The binder covers a broad face of a flowering-plant protein from the S-adenosyl-L-methionine-dependent methyltransferase superfamily. This surface is built largely from beta strands and the loops around them, offering both backbone for hydrogen bonding and hydrophobic side chains for packing.

Target sequence: MVLLMIVIQVAEHYKQVIGTDISEPQLKLAKSHPCVRYLHTPLSLSDDDLTDLIGGENSVDLVTVAQAVHWFDLPRFYSVINRVLQPNGVFAVWGYNDFDITPEIDATLKRFHDTTLPYWNKDIKYLFDGYQTLPFPFESVGLGSEGGPLKLDIPKELLFEGVLGMLRSWSAVVTAKEKGVNLLSENVVLELENVWGGSKLVRRVVYKGFMLAGKPRS

Starting binder, a 68-residue minibinder: SFNVLLIHSADIEVEVEEDEKTDTLTVDFSLVDDDDDDDDDDGVVLRLTFNKKGNKYSLEVVKRRRRR

Predicted starting complex, target first:
């Protein structure tokens, strides 16, 4: 099961595309915005219909996909993107796959992460390797280092509650729960909270981000 | 004006701002946490800047004061 949430932010002409069997209950949790429209796009939608829904040929200056592209039918999606991007338009994808907090917390989270491994869809591999193996047949725009995605550290200050909420949202944790397995058992949560240093301690959490950006190939 | 398609998971917020003087678009990505009220001053965002001609791009992590 893949959660896709596509947000259209309108300065007149923005559109959002959602491709997959997405759960409508998770769409209802999305924050509303006056310039945003959430769309459910059935898998049966033709490429022509999807192109038209987005705005037609050569209609788009920028496409961004955040924390989502690895779930897509990439050949199909890239074909549509090449159709809708104007020739100087940019397509950018980014995500994050890991956190740096402290060595002790990181070690404990690694052990927890290992317990989740049986419950991930295999397409998560692209996110886990930081998009290094993600097919991306677009002309580079000069962002990032040679031979790979741009790597970015994104610091954020969180309470333990915030990190716990994030872990609960992982698709592997949700999938395990649907199968009757609670990976975040009371003992696991207590261990994590103990190494965190208590529920009131704010810690700097560094998200490990990465981005690819490119233009349509000539 | 710019035509933009934004696709993102629910845990990411996106803000878009045009600068008509320079014909540029700024896209700020931020990670949503459970405590939304604490983000007045600590909003660290991933900022993509892009011009209409498609010949200038930058990507940076910046600290942004959150709007109320």
């Amino acid at each position: 099961m893949v959660l896709l949430m596509i947000v259209i932010q309108v300065a007149e002409h923005y559109k959002q595309v959602i491709g997959t069997d997405i759960s409508e209950p998770q769409l209802k949790l999305a924050k509303s915005h006056p310039c945003v429209r959430y769309l459910h796009t059935p898998l049966s939608l033709s490429d022509d219909d999807l192109t038209d829904l987005i705005g037609g040929e050569n209609s788009v200056d920028l496409v961004t996909v955040a924390q989502a592209v690895h779930w897509f039918d990439l050949p199909r999606f890239y074909s549509v993107i090449n159709r809708v991007l104007q020739p100087n338009g940019v397509f950018a994808v980014w995500g994050y796959n890991d956190f740096d907090i402290t060595p002790e917390i990181d070690a404990t989270l690694k052990r927890f992460h290992d317990t989740t491994l049986p419950y991930w869809n295999k397409d998560i591999k692209y996110l886990f390797d930081g998009y290094q193996t993600l097919p991306f047949p677009f002309e580079s725009v000069g962002l990032g280092s040679e031979g790979g995605p741009l790597k970015l550290d994104i610091p954020k200050e969180l309470l333990f509650e915030g990190v716990l909420g994030m872990l609960r949202s992982w698709s592997a944790v949700v999938t395990a729960k649907e199968k009757g397995v609670n990976l975040l058992s009371e003992n696991v949560v207590l261990e994590l909270e103990n190494v965190w240093g208590g529920s009131k301690l704010v810690r700097r959490v560094v998200y490990k981000g990465f981005m690819l950006a490119g233009k349509p190939r000539s | 004006s710019f035509n933009v398609l934004l696709i993102h998971s629910a845990d990411i917020e996106v803000e878009v701002e045009e600068d008509e003087k320079t014909d540029t678009l700024t896209v700020d990505f931020s990670l949503v946490d459970d405590d939304d009220d604490d983000d007045d001053d600590d909003g660290v965002v991933l900022r993509l800047t892009f011009n209409k001609k498609g010949n200038k791009y930058s990507l940076e992590v910046v600290k942004r004061r959150r709007r109320r």

The binder's first strand pairs with the target's backbone from D61 to A66, while its other strands reach target residues including V90, W94 and L152. Every structure and every effect on binding here is a computational prediction, not a measurement. Each trial mutates the current lead, meaning the best binder so far, and is judged against it.

## Trial 1

Does the binder hold the target more tightly with S9L, L48E and K53W? No, predicted binding is far weaker. Originally, S9 pairs with the backbone of target A66, L48 rests on target L62, and K53 grazes target N88. The variant has no reliable pose to compare, though putting a charge against a leucine is a plausible cost.

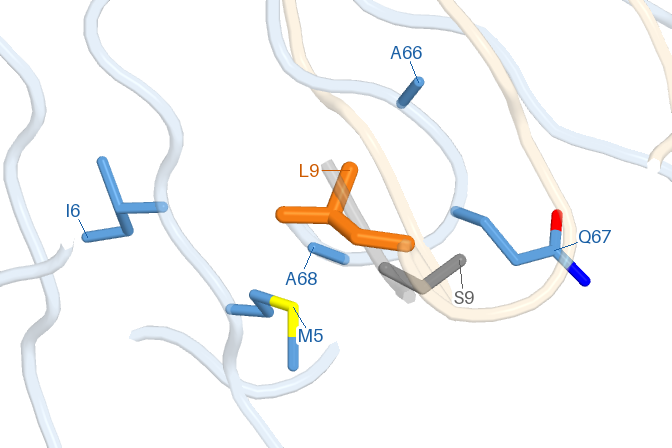
S9L, overlaid on the earlier pose near target A66 and Q67, with the old side chain gray, the new one orange and target residues blue. Throughout, dashed lines are the polar contacts of just the one model drawn; the description keeps to bonds found in a majority of the models.

## Trial 2

Are L5I, I12A and F50W worth making? Probably not: binding is predicted to fall sharply. I5 keeps the old contacts and adds target V60. But A12 loses the packing against target A66 and W94, and W50 loses target D61 and V90. In the shifted pose, alanine may be too short and tryptophan too bulky.

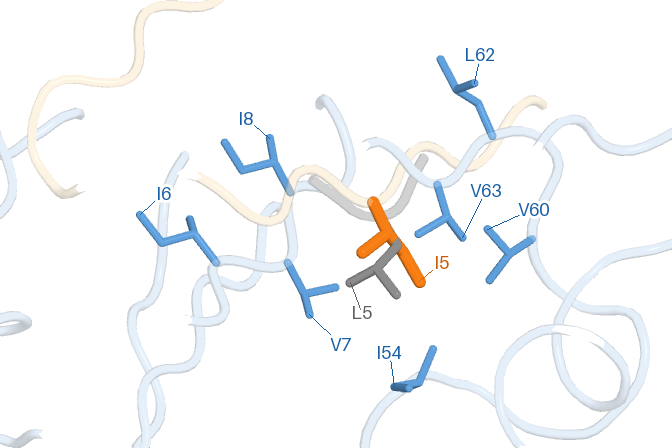
L5I beside target I54, V60 and V63.

## Trial 3

Do H8N and D11P improve affinity? No, predicted affinity drops. H8 lies against target V7 and A66, whereas the smaller asparagine only brushes A66. Proline cannot make the hydrogen bond from D11 to target Y96, and the binder shifts. Either loss could matter.

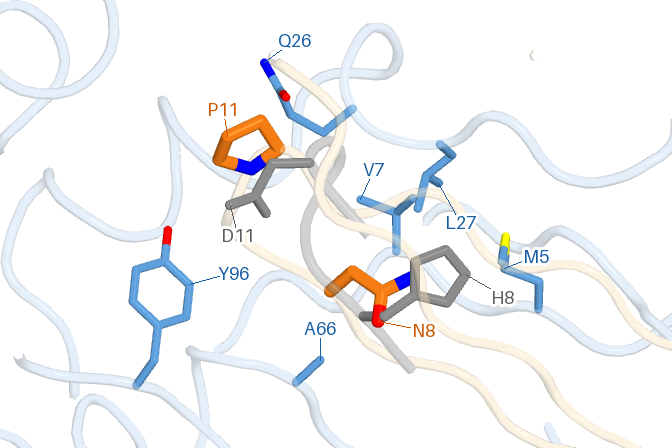
H8N and D11P near target V7, A66 and Y96.

## Trial 4

What happens to affinity with A10P, F29D, L46V and V61A? It is predicted to fall steeply, and no dependable pose emerges. In the lead, A10 touches target M5, F29 covers target T64, A66 and W94, and L46 and V61 both meet target L152. Charging one hydrophobic side chain and shortening two others probably undermines this packing.

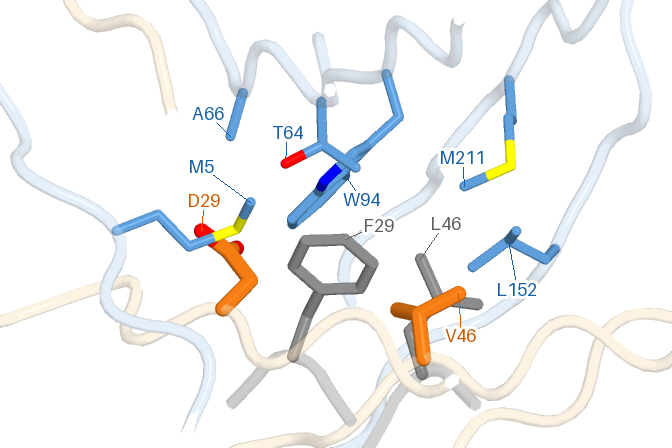
F29D and L46V near target T64, A66, W94 and L152.

## Trial 5

How would binding shift with A10P and L31I? It would probably strengthen, making this the current lead. Loop residue 10 trades target M5 for a light touch on Q26. I31 keeps leucine's packing against target Y96 and Y207 and its backbone hydrogen bond to K156, though it no longer packs against that lysine.

As the pose adjusts, binder I12 reaches target Q67. Proline may stiffen the loop and isoleucine suits a strand, but the contacts don't separate their effects.

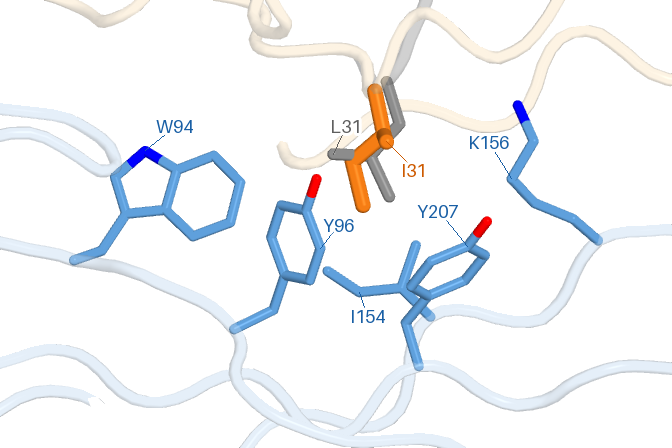
L31I among target Y96, K156 and Y207.

## Trial 6

Do I7L and V27A make a better or a worse binder? A worse one, by prediction. L7 keeps the strand pairing and the contacts with target V65 and F77, but exchanges F72 for I6 as the pose moves. Position 27 only skims target L62 either way. Isoleucine's shape may fit better, although V27A could also loosen the binder's own sheet.

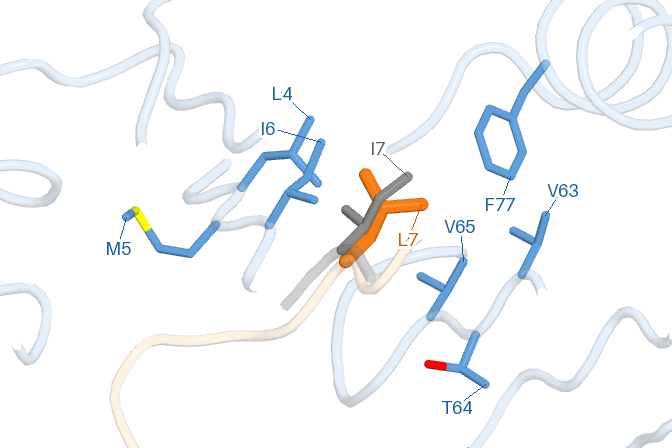
I7L beside target I6, V65 and F77.

## Trial 7

Is binding tighter with N3K, V44D, K52R and Y57L? Yes, it is predicted to be, and all four carry forward. K3 gives up hydrogen bonds to target S59 and L62 but lies against V60. D44 still packs against target P155 and now pairs with its backbone.

R52 preserves the salt bridge to target D61, while L57 keeps target V90 and drops a hydrogen bond to N88. The new backbone pairing in this shifted pose may help, but no mutation is tested alone.

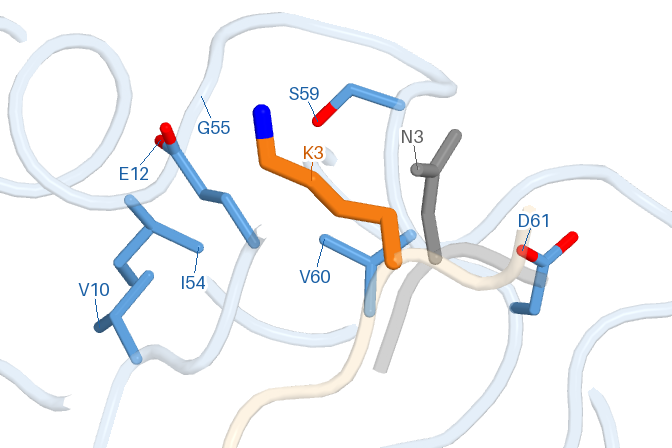
N3K near target S59, V60 and D61.

## Trial 8

Is it worth adding K3R and D37N? Not for binding, where no change is expected. R3 leaves target V60 and regains backbone hydrogen bonds with S59 and L62, to no evident benefit. Loop position 37 makes no lasting contact in either form.

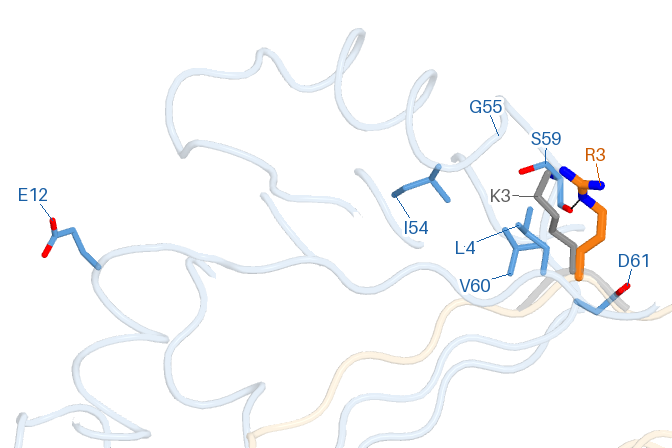
K3R beside target S59, V60 and D61.

## Trial 9

Does affinity improve with K3R, E15L and D35F? No, predicted affinity is steady. R3 again exchanges target V60 for S59 and L62. Position 15 loses a faint contact with target L29, and position 35 leaves target E161. Neither new hydrophobic side chain finds a partner.

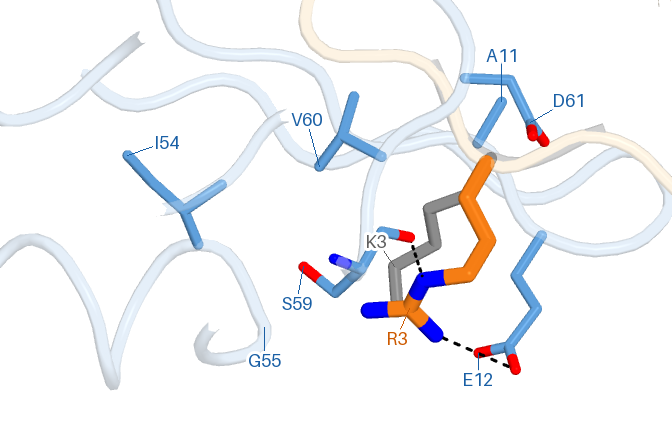
K3R with target S59, V60 and D61.

## Trial 10

What do K3R, F50L and K63V do to affinity? Computed affinity rises, and this becomes the current lead. R3 moves from target V60 to S59, and L50 keeps target V90 while releasing D61. Where K63 had no stable contact, V63 nestles against target L152 and I154.

The pose shifts too, bringing binder L46 onto target M211. Since K3R appeared in two neutral trials, the other mutations are likelier contributors, and valine is a natural match for that hydrophobic patch.

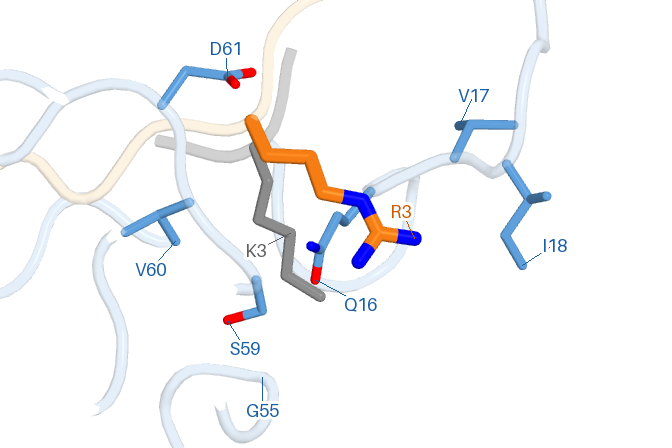
K3R next to target S59, V60 and D61.

## Trial 11

How would binding respond to V14A, D23N and D41E? It would probably not shift. None of these positions holds the target before or after, which fits the flat result.

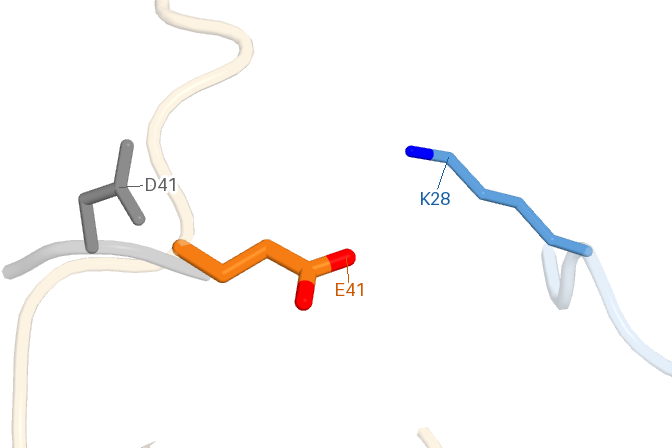
D41E near target K28.

## Trial 12

Is the binder better or worse with F2S, R3T, I7W and V61W? It is predicted to be much worse. S2 loses the packing against target D61, while T3 keeps its strand pairing. W7 gives up target F77 and reaches L4 and T20. W61 abandons target L143, L150, L152 and M211 for I154 and P155.

The binder moves, and its D42 and D44 lose their backbone pairing with the target. The tryptophans may be too large for these sites.

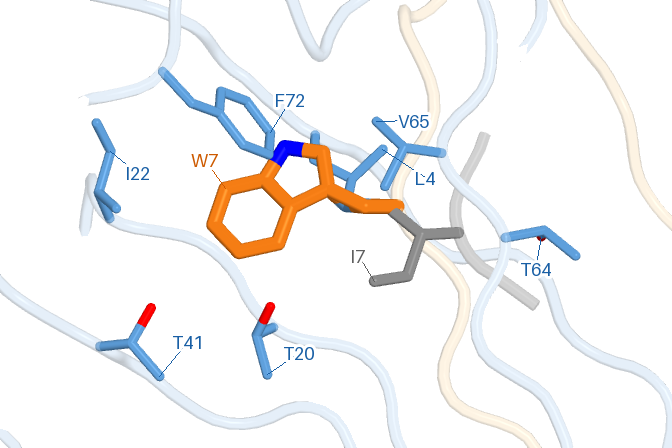
I7W among target L4, T20, V65 and F72.

## Trial 13

Do H8I and N55Y tighten binding? No, modelled binding is weaker. Position 8 leaves target A66 to pair with the backbone of target I8 and V10. Y55 replaces a backbone hydrogen bond to target N88 with bonds to D61 and Q86, plus extra packing. Binder L46 loses target M211, but that also happens in neutral trial 11, so the contacts leave the drop unexplained.

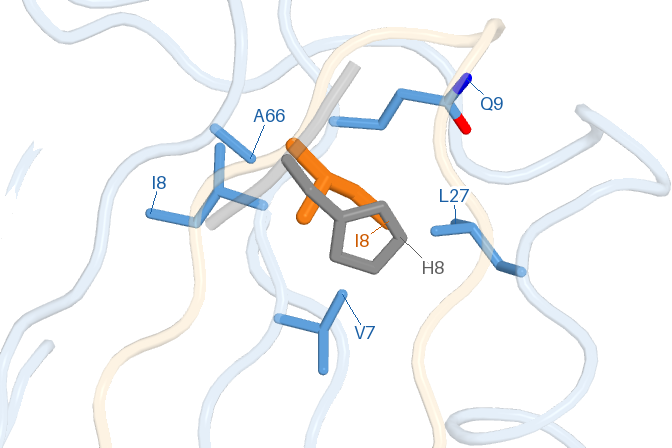
H8I near target I8, L27 and A66.

## Trial 14

Are S9G and V14A worthwhile? Probably not for binding, which is expected to stay level. Glycine loses serine's hydrogen bonds to target A66 and Q67, and position 14 remains out of contact. Those bonds at the strand's end seem dispensable.

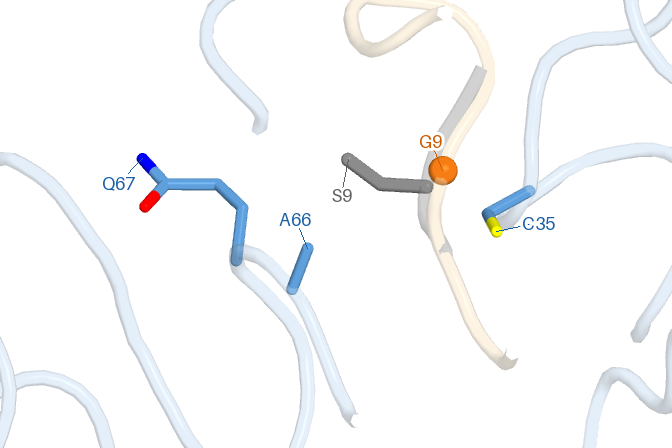
S9G beside target A66 and Q67.

## Trial 15

Can H8M, S9A, D11G and D42E raise affinity? No, it holds in the prediction. M8 moves from target A66 to V7, and A9 keeps the pairing with A66. G11 loses the hydrogen bond to target Y96, while E42 loses a salt bridge to target K156 and pairing with E157. These loop interactions apparently matter little, which points toward H8N or proline's rigidity in trial 3.

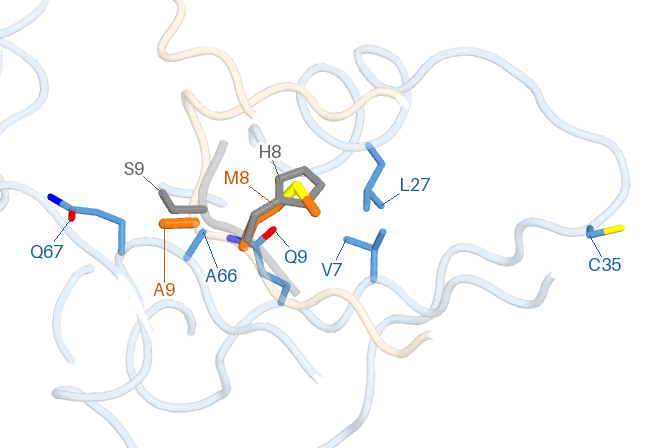
H8M and S9A near target V7, A66 and Q67.

## Trial 16

What happens to affinity with D35F and D40I? Predicted affinity holds steady. Neither aspartate has a stable contact. F35 merely brushes target E161, while I40 settles on target L158, L159 and V202. Binder D42 meanwhile loses its pairing with target E157, perhaps offsetting the new packing.

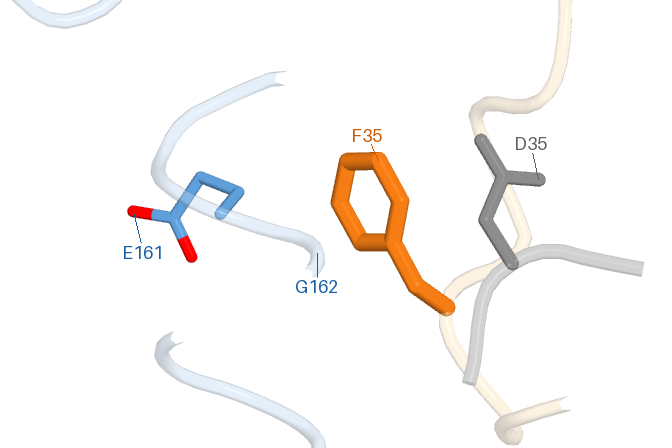
D35F near target E161 and G162.

## Trial 17

How would binding change with L5I, V14T, L48Q and V63L? It would likely weaken a great deal. I5 again adds target V60, and T14 makes no contact. Q48 keeps target M211 and hydrogen bonds to T64, while binder L63 keeps target I154 but loses L152.

The pose shifts, breaking the backbone pairing at binder D42 and D44. L5I and a polar residue at 48 each recur from earlier steep losses, so both are suspects.

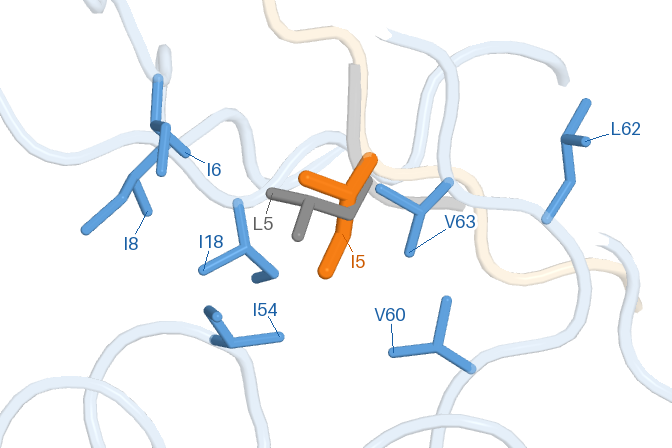
L5I near target I54, V60 and V63.

## What this target wants

The best design comes from trial 10 and is predicted to bind far better than the start, with a confidently modelled interface. It carries N3R, A10P, L31I, V44D, F50L, K52R, Y57L and K63V.

Final binder: SFRVLLIHSPDIEVEVEEDEKTDTLTVDFSIVDDDDDDDDDDGDVLRLTLNRKGNKLSLEVVVRRRRR

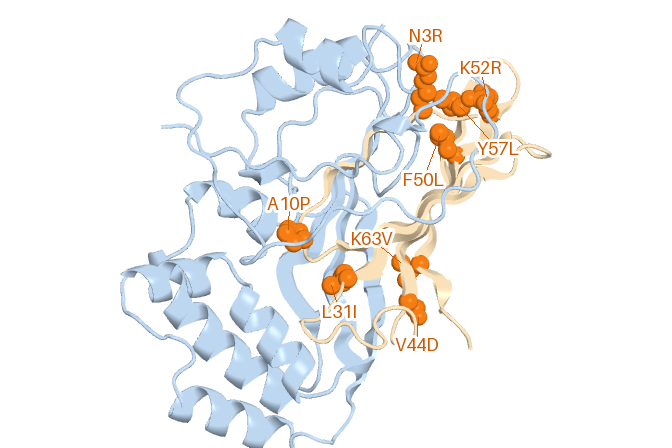
The final complex, with the target pale blue, the binder pale orange and the mutated side chains as orange spheres.

Because mutations came in groups, advice on single positions is inference. The predictions favor a first strand paired along target D61 to A66, with binder L5 against target I54 and V63, and binder I7 against target V65, F72 and F77. Lysine and arginine both serve at binder position 3.

They also favor a continuous hydrophobic face. Binder I12, F29 and L46 cover target W94, I31 meets target Y96 and Y207, and L48 and L50 meet target M211 and V90. Small valines at binder 61 and 63 suit the patch around target L152. At the edges, the best design pairs binder D44 with the backbone of target P155 and sets binder R52 against target D61.

The predictions argue against tryptophan at binder 7, 50 or 61, isoleucine at 5, polar residues at 29 or 48, and shrinking 12, 46 or 61. They tolerate small residues at binder 9 and glycine at 11, and show no reward for hydrophobic additions at loop positions 35 and 40.